The target is a DUF1330 domain-containing protein from bacteria, and the binder is a nanobody. Residues are numbered sequentially along each chain as shown.

Target: MLLGCLTSIFEVIHISIKTEKNLEETKKVPKGYWINHVEEIIDQEAFNRYVTKVNALIERGEFKMIAIGPVAKTQIGAKDMQFAAVAEFETFEKAMSFKSHPDYIDALNELGADEIMSVKRTSCVVSG

Starting nanobody: EVQLVESGGGLVQAGGSLRLSCVASGITDPSFLMAWYRQPPGNERDWVATIFQTNTFYADSVKGRFTVSRDNAKNTLYLQMNSLEPEDTATYYCWDGSYNIWGQGTLVTVSS

In silico complex, binder last:
């Protein structure tokens, strides 16, 4: 990204060739994304416990939060949303399966057996 | 109610520093998500910095110059602004994502 971080174009080219070959096997699988919109937090204490466990997953590197904040504009679809978040997973396959991951299920349990009683939200998965 | 009150704005010369505060009142639990936004004169409100649990995020234009932090015991969100530039002139707003509320803003003017 930043050209100023490179010390030698020739040396970087040689290192990048080796790295690119090793990364080709990992780069064949695109990244994955969860796109989340939170309409309303109904049980704030339960949601706080859920977020605490989700944050632990972020800290150990299961995914990255790359955007989170208030919804600046609702263009179509008409519900006022409290905030939205975009999570990035290293692979689309991980993004597709992570809702079934035992540690994420443990976080979901904080929202109760019927999680819609604690928070109204939508979530979808897309490929990068 | 939950209310947010920003303070710490003022007039400062380019290269200077300011620390903004946003005090939340009427809450019982610390917010998991808070952010700073700013609205330059005649422009839309722009994102500045976010704190989500222990993670911080910054707009590219402020990285390395601004630091968001909070003191949960005081229910206060901070924005430390260093190396201020005239382009940082704006009304700065605090947002709390737990309650989806905004403060009324504090004006920062950076003169050259």
């Amino acid at each position: 990204m930043l050209l100023g971080c490179l010390t030698s174009i020739f040396e970087v080219i040689h290192i990048s060739i080796k790295t690119e070959k090793n990364l080709e096997e990992t780069k064949k699988v695109p990244k994955g994304y969860w796109i989340n919109h939170v309409e309303e937090i109904i049980d704030q204490e339960a949601f706080n416990r859920y977020v605490t466990k989700v944050n632990a997953l972020i800290e150990r590197g299961e995914f990255k939060m790359i955007a989170i904040g208030p919804v600046a504009k609702t263009q179509i679809g008409a519900k006022d949303m409290q905030f939205a978040a975009v999570a990035e997973f290293e692979t689309f396959e991980k993004a597709m399966s992570f809702k079934s991951h035992p540690d994420y299920i443990d976080a979901l349990n904080e929202l109760g057996a019927d999680e819609i009683m604690s928070v109204k939200r939508t979530s979808c998965v897309v490929s990068g | 109610e939950v209310q947010l009150v920003e303070s710490g704005g003022g007039l400062v010369q380019a290269g200077g520093s300011l620390r903004l505060s946003c005090v939340a009142s009427g809450i019982t639990d610390p917010s998991f998500l808070m952010a700073w936004y700013r609205q330059p004169p005649g422009n839309e409100r722009d994102w500045v910095a976010t704190i989500f649990q222990t993670n911080t995020f910054y707009a590219d234009s402020v990285k390395g110059r601004f630091t968001v932090s909070r003191d949960n015991a005081k229910n206060t969100l901070y924005l430390q602004m260093n190396s201020l530039e005239p382009e940082d002139t704006a009304t700065y707003y605090c947002w709390d994502g737990s309650y989806n509320i905004w403060g009324q803003g504090t004006l920062v003017t950076v003169s050259s």

Everything said here about structure and binding comes from computer prediction, and nothing has been measured.

## N55L and Y99R

Following N55L in CDR2 and Y99R in CDR3, how does the nanobody compare with the working design, which for now is the starting one? The binder's Asn55 hydrogen-bonds to the target's own Asn55, while Tyr99 only grazes the target's Gln44 and Gln82.

It is predicted to bind comparably, so the working design stays. Leu55 trades the hydrogen bond for nonpolar contact with the target's Asn55 and Ile58, which may roughly balance out. Arg99 still only brushes Gln82.

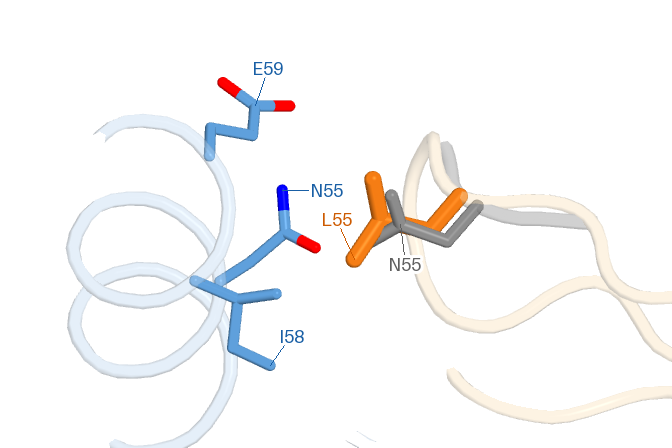
N55L in close-up, with the old side chain in gray, the new one in orange and the target's Asn55, Ile58 and Glu59 in blue. In every panel, a dashed line is a polar contact in that particular model; the text counts only contacts that most of the models share.

## T50L and F52L

Would T50L and F52L, both in CDR2, help or hurt the interaction? Thr50 barely reaches the target's Ile68. Phe52 lies against Val51, Ile58, Met65 and Ile68, a largely greasy patch.

Hurt, and badly, according to the prediction; neither mutation is kept. The model finds no reliable placement for this mutant, so there are no new contacts to read. Leucine is nonpolar too, but it lacks the broad aromatic ring of phenylalanine, which may matter at 52. The pair leaves the blame unassigned.

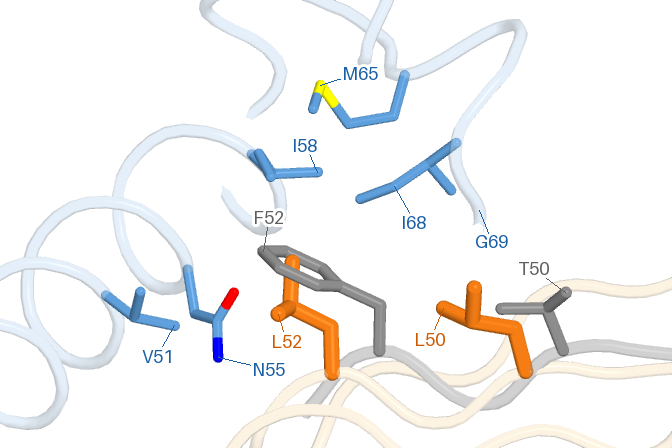
T50L and F52L beside the target's Val51, Asn55, Ile58, Met65, Ile68 and Gly69.

## D29F, F32L and N55L

What's the likely effect of D29F and F32L in CDR1, together with N55L in CDR2? Asp29 sits near the target's Glu45, negative facing negative. Phe32 packs against Ile41, Phe47, Val51 and Phe83, and Asn55 makes its hydrogen bond to the target's Asn55.

Likely no real change in binding, so the working design stands. Phe29 now rests on Gln44 and Glu45, Leu32 on Asn48 and Val51, and Leu55 on Asn55 and Ile58. The backbone of Pro30 gains a hydrogen bond to Asn48, while that of Gly97 loses one to Gln82. Gains and losses plausibly offset each other.

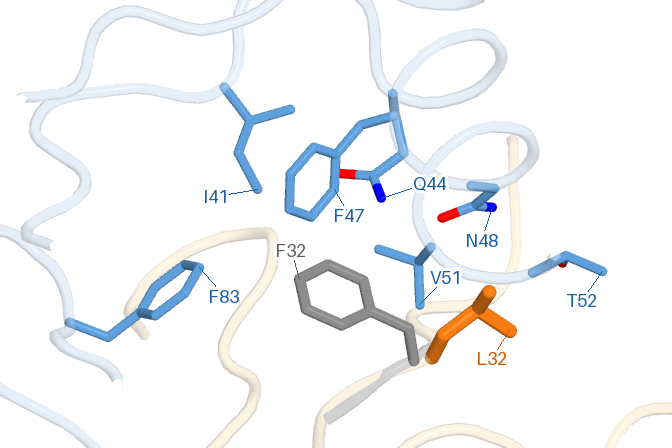
F32L near the target's Ile41, Gln44, Phe47, Asn48, Val51, Thr52 and Phe83.

## F32A, G97R and N100F

Following F32A in CDR1 with G97R and N100F in CDR3, how does the mutant compare with the working design? Phe32 fills the space by Ile41, Phe47, Val51 and Phe83. Gly97 offers a backbone hydrogen bond to the target's Gln82, and Asn100 packs on that same residue.

It is predicted to bind far worse and is dropped. No dependable pose emerges, so the contacts can't say which change matters most. One plausible factor is alanine's small size, which leaves little to cover the target's nonpolar side chains.

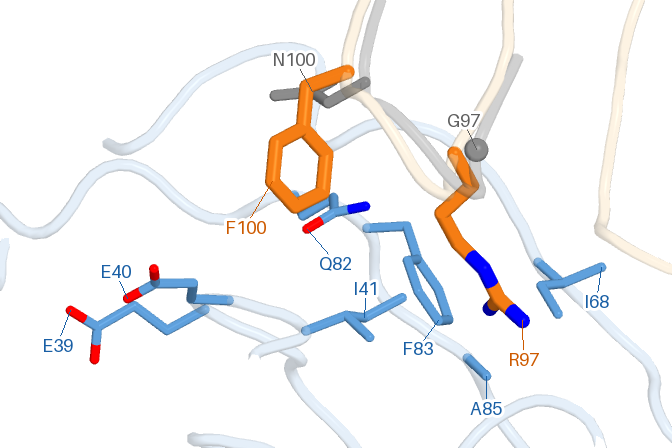
G97R and N100F, laid onto the earlier design's pose, near the target's Glu39, Glu40, Ile41, Ile68, Gln82, Phe83 and Ala85.

## L33V, N55P and Y99F

Would L33V in CDR1, N55P in CDR2 and Y99F in CDR3 help or hurt? Leu33 packs on the target's Ile68 and Phe83, Asn55 hydrogen-bonds to Asn55, and Tyr99 hardly makes contact.

Hurt, by a wide margin, in the model's view; the working design is unchanged. The predicted complex is too uncertain to interpret. Leucine at 55 is tolerated without the hydrogen bond, so losing that bond is a weak explanation. Proline's rigid backbone is a likelier problem, though the other two mutations could contribute.

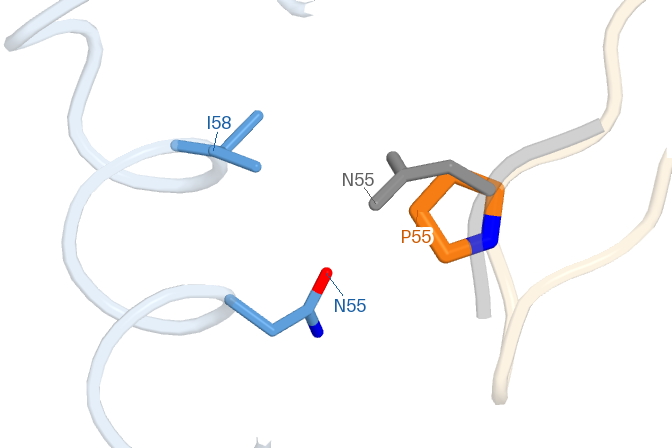
N55P, laid onto the earlier design's pose, beside the target's Asn55 and Ile58.

## F32N, L33F and F52I

What's the likely effect of F32N and L33F in CDR1 plus F52I in CDR2? All three old residues pack on nonpolar parts of the target: Phe32 on Ile41, Phe47, Val51 and Phe83; Leu33 on Ile68 and Phe83; Phe52 on Val51, Ile58, Met65 and Ile68.

Likely a large loss in binding, so none is carried forward. Again the model offers no trustworthy arrangement. Polar asparagine is a poor chemical match for the greasy surroundings of position 32, which may be part of the cause, but three simultaneous changes can't be untangled.

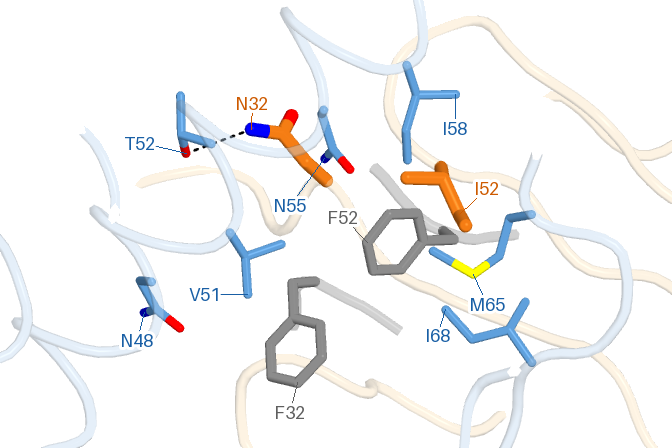
F32N and F52I near the target's Asn48, Val51, Thr52, Asn55, Ile58, Met65 and Ile68.

## T54S and F57V

Following T54S and F57V, both in CDR2, how does binding compare? Thr54 hydrogen-bonds to the target's Asn55 and Glu59, and Phe57 packs on Met65.

The mutant is predicted to bind worse, so the working design holds. Ser54 keeps the hydrogen bond to Glu59 but not the one to Asn55. Val57 merely skims Met65 and Ile66, and the backbone of Ser98 loses its hydrogen bond to Gln82. Valine's smaller side chain probably covers Met65 less well, though T54S may share the cost.

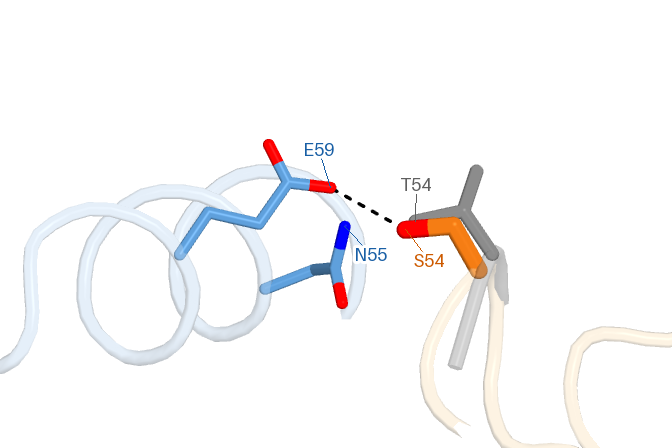
T54S beside the target's Asn55 and Glu59.

## F32L and Q53V

Would F32L in CDR1 and Q53V in CDR2 help or hurt? Phe32 packs on Ile41, Phe47, Val51 and Phe83. Gln53 packs on Val51 and Asn55 and hydrogen-bonds to Thr52.

Help, the prediction says, and both mutations join the working design. Leu32 settles on Asn48 and Val51, while Val53 packs on Val51, Thr52 and Asn55. Phe52 also reaches Val54, and Pro30's backbone hydrogen-bonds to Asn48. Two backbone hydrogen bonds to Gln82, from Gly97 and Ser98, disappear. A nonpolar side chain at 53 seems to suit neighboring Val51, but the gain belongs to the pair.

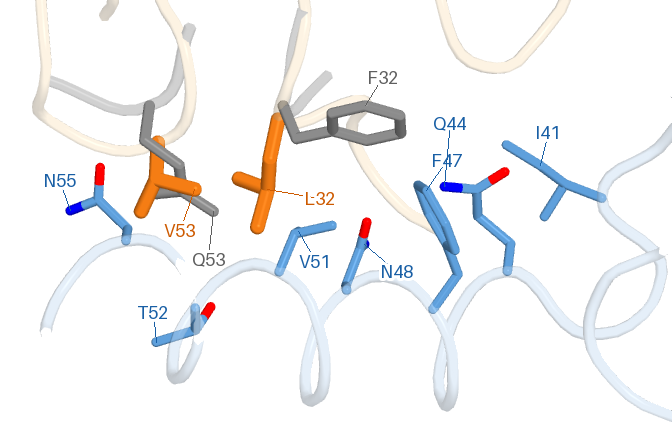
F32L and Q53V near the target's Ile41, Gln44, Phe47, Asn48, Val51, Thr52 and Asn55.

## F52D and F57G

What's the likely effect of F52D and F57G in CDR2? In the updated working design, Phe52 covers Val51, Val54, Asn55, Ile58, Met65 and Ile68, and Phe57 packs on Met65.

Likely a severe loss in binding, and neither change is kept. There is no credible pose to examine. The mutant swaps one aromatic ring for a negative charge and removes the other side chain entirely, so a lack of nonpolar cover is the natural suspicion.

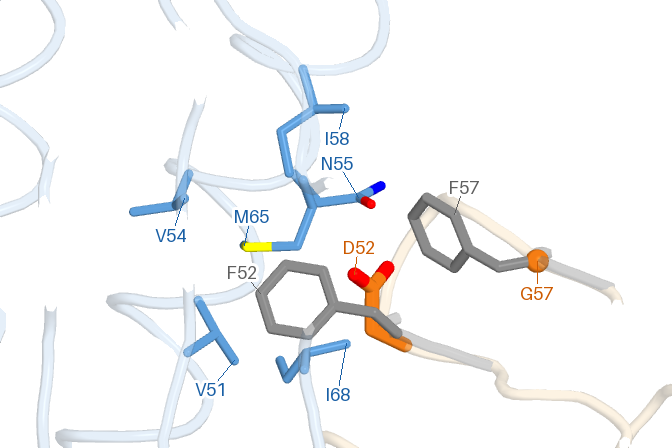
F52D and F57G, laid onto the earlier design's pose, beside the target's Val51, Val54, Asn55, Ile58, Met65 and Ile68.

## L32E and F57K

Following L32E in CDR1 and F57K in CDR2, how does the mutant compare with the working design? Leu32 packs on the target's Asn48 and Val51, and Phe57 on Met65.

It is predicted to bind far worse, leaving the working design as it was. Glu32 still touches Asn48 and Val51, but Lys57 only grazes Met65 and Ile66. Ser98 shifts its hydrogen bond from Gln44 to Asn48. Contact alone evidently isn't enough: charged side chains probably pay a price beside nonpolar Val51 and Met65.

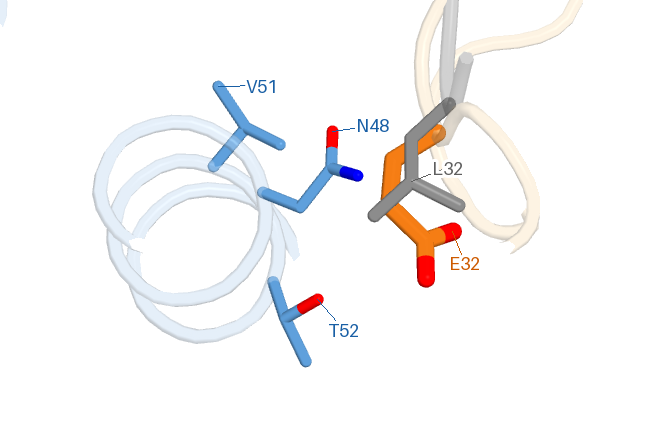
L32E near the target's Asn48, Val51 and Thr52.

## T50W and V53T

Would T50W and V53T, neighbors in CDR2, help or hurt? Thr50 scarcely touches Ile68, while Val53 packs on Val51, Thr52 and Asn55.

Hurt, and heavily, by the model's estimate; both are set aside. The interface can't be placed with confidence, so the contacts give no explanation. Tryptophan is far bulkier than threonine and may not fit at 50, but V53T also puts a polar group where valine sat.

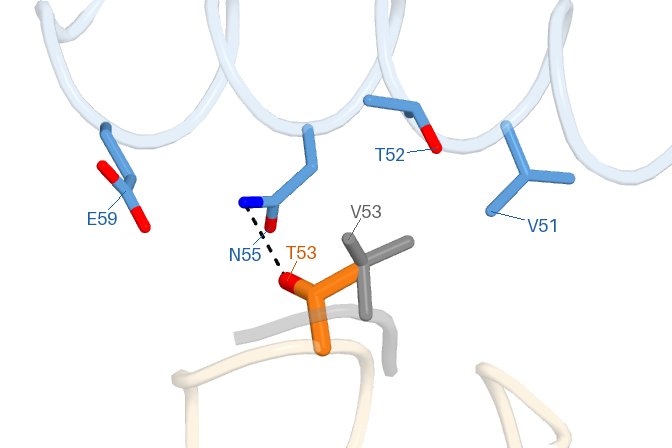
V53T beside the target's Val51, Thr52, Asn55 and Glu59.

## L32N and F52A

What's the likely effect of L32N in CDR1 with F52A in CDR2? Leu32 packs on Asn48 and Val51. Phe52 spans Val51, Val54, Asn55, Ile58, Met65 and Ile68.

Likely a large loss in binding, so the working design continues unchanged. No firm binding arrangement is predicted. Both mutations cut nonpolar surface, one through polarity and the other through size, which plausibly weakens the greasy contact.

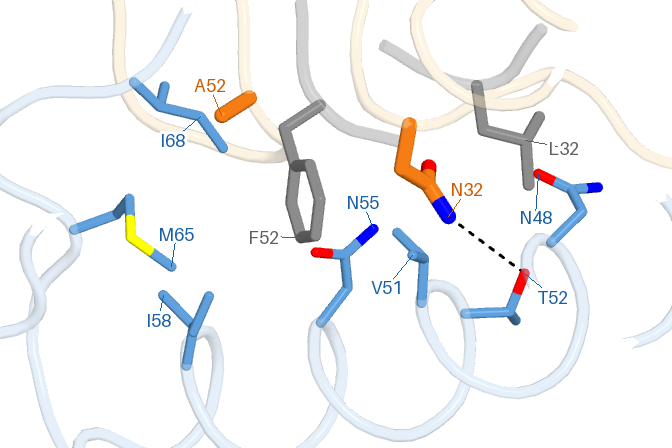
L32N and F52A near the target's Asn48, Val51, Thr52, Asn55, Ile58, Met65 and Ile68.

## L33A and Y99I

Following L33A in CDR1 and Y99I in CDR3, how does binding compare? Leu33 packs on the target's Ile68 and Phe83, whereas Tyr99 just brushes Gln44.

The mutant is predicted to bind much worse, and neither mutation is retained. With no reliable pose, the cause stays open. Since Tyr99 contributes so little contact, the shrinkage at 33 is the more obvious suspect, but that is only an inference.

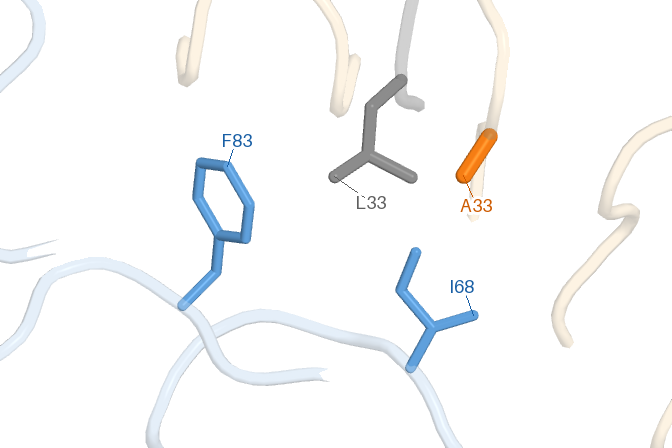
L33A beside the target's Ile68 and Phe83.

## D29F, S98L and Y99R

Would D29F in CDR1, with S98L and Y99R in CDR3, help or hurt? Asp29 touches Gln44 and Glu45 while facing Glu45's like charge. Ser98 hydrogen-bonds to Gln44, and Tyr99 barely meets that residue.

Help, the model expects, and all three mutations enter the working design. Phe29 keeps its neighbors without the negative charge. Leu98 packs on Ile41, Gln44, Phe47 and Asn48, and Leu32's backbone gains a hydrogen bond to Asn48. Arg99 remains peripheral. D29F and Y99R each appeared earlier in mutants that changed little, so Leu98's new nonpolar contact is a good candidate for the gain, though not an isolated one.

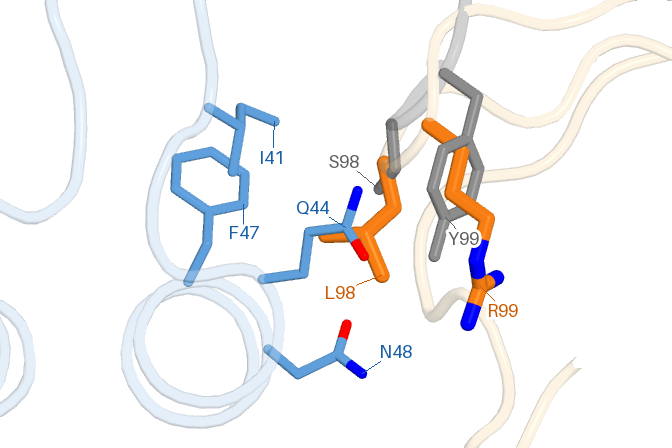
S98L and Y99R near the target's Ile41, Gln44, Phe47 and Asn48.

## L32F and L98H

What's the likely effect of L32F in CDR1 and L98H in CDR3? Leu32 packs on Asn48 and Val51, with a backbone hydrogen bond to Asn48. Leu98 packs on Ile41, Gln44, Phe47 and Asn48.

Likely a steep loss in binding, so both leucines stay. Phe32 keeps the packing but not the backbone hydrogen bond. His98 hydrogen-bonds to Gln44's side chain and backbone, and its own backbone bonds to Gln82, yet it gives up Ile41, Phe47 and Asn48. The added polar contacts apparently don't repay the lost nonpolar ones.

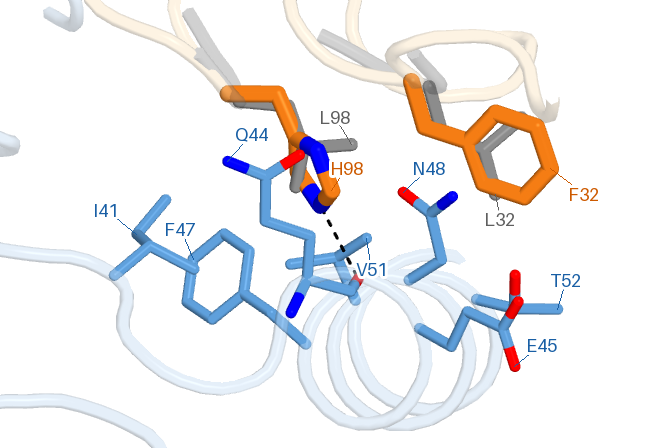
L32F and L98H beside the target's Ile41, Gln44, Glu45, Phe47, Asn48, Val51 and Thr52.

## P30S, L32F and N55Q

Following P30S and L32F in CDR1 and N55Q in CDR2, how does the mutant compare? Pro30 and Leu32 both make backbone hydrogen bonds to Asn48, Leu32 also packs on Asn48 and Val51, and the binder's Asn55 hydrogen-bonds to the target's.

It is predicted to bind worse, so the working design keeps its residues. Ser30 and Phe32 preserve the backbone bonds, Phe32 adds Phe47 and Phe83, and Gln55 adds Ile58. But Leu33 loses Phe83, Phe52 loses Val54 and Leu98 loses Phe47. The larger ring at 32 may be displacing its neighbors' contacts.

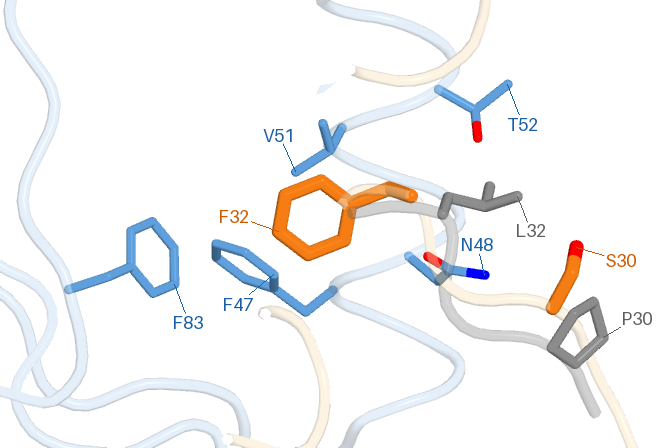
P30S and L32F near the target's Phe47, Asn48, Val51, Thr52 and Phe83.

## What this target wants from a binder

The best design overall is the working design carrying D29F, F32L, Q53V, S98L and Y99R. It is predicted to bind far better than the starting nanobody.

Final nanobody: EVQLVESGGGLVQAGGSLRLSCVASGITFPSLLMAWYRQPPGNERDWVATIFVTNTFYADSVKGRFTVSRDNAKNTLYLQMNSLEPEDTATYYCWDGLRNIWGQGTLVTVSS

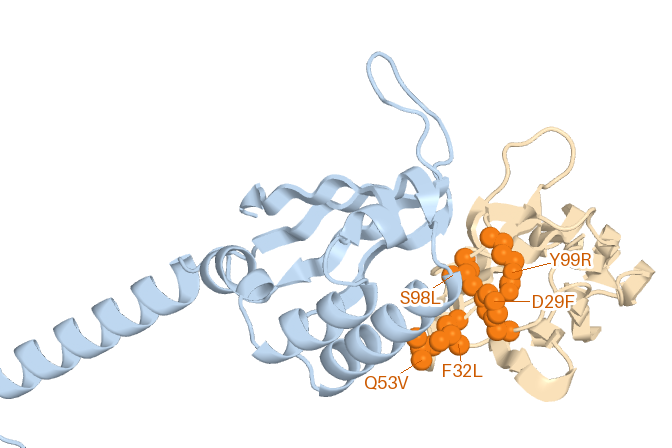
The whole final complex, with the target in pale blue, the binder in pale orange and the side chains that differ from the start as orange spheres.

The predictions favor a nonpolar binding face against the target's Ile41, Phe47, Val51, Ile58, Met65, Ile68 and Phe83. Phe52 appears central: every mutant replacing it, with leucine, isoleucine, alanine or aspartate, fares far worse, though always alongside other changes. Leu33 shows the same pattern with valine, phenylalanine and alanine. Phe57 also looks worth keeping, since valine, glycine and lysine all appear in losing mutants.

Position 32 favors leucine. Alanine, asparagine and glutamate all occur in much weaker mutants, and returning to phenylalanine accompanies losses once Leu98 or its replacement is present. Valine at 53 and leucine at 98 fit the nonpolar theme, each supported by a gain shared with other mutations.

Around the edge, the rules loosen. Position 29 accepts phenylalanine in place of an aspartate that faces Glu45, and 99 accepts arginine. Position 55 tolerates asparagine or leucine, while proline looks risky. Thr54, with hydrogen bonds to Asn55 and Glu59, is a sensible residue to keep.

What to avoid, then, is charge or polarity against the greasy center, small side chains where broad ones provide cover, and bulk at Thr50, where both larger replacements sit in failing mutants. Hydrogen bonds are useful at the rim, but the predictions don't favor buying them with lost nonpolar contact.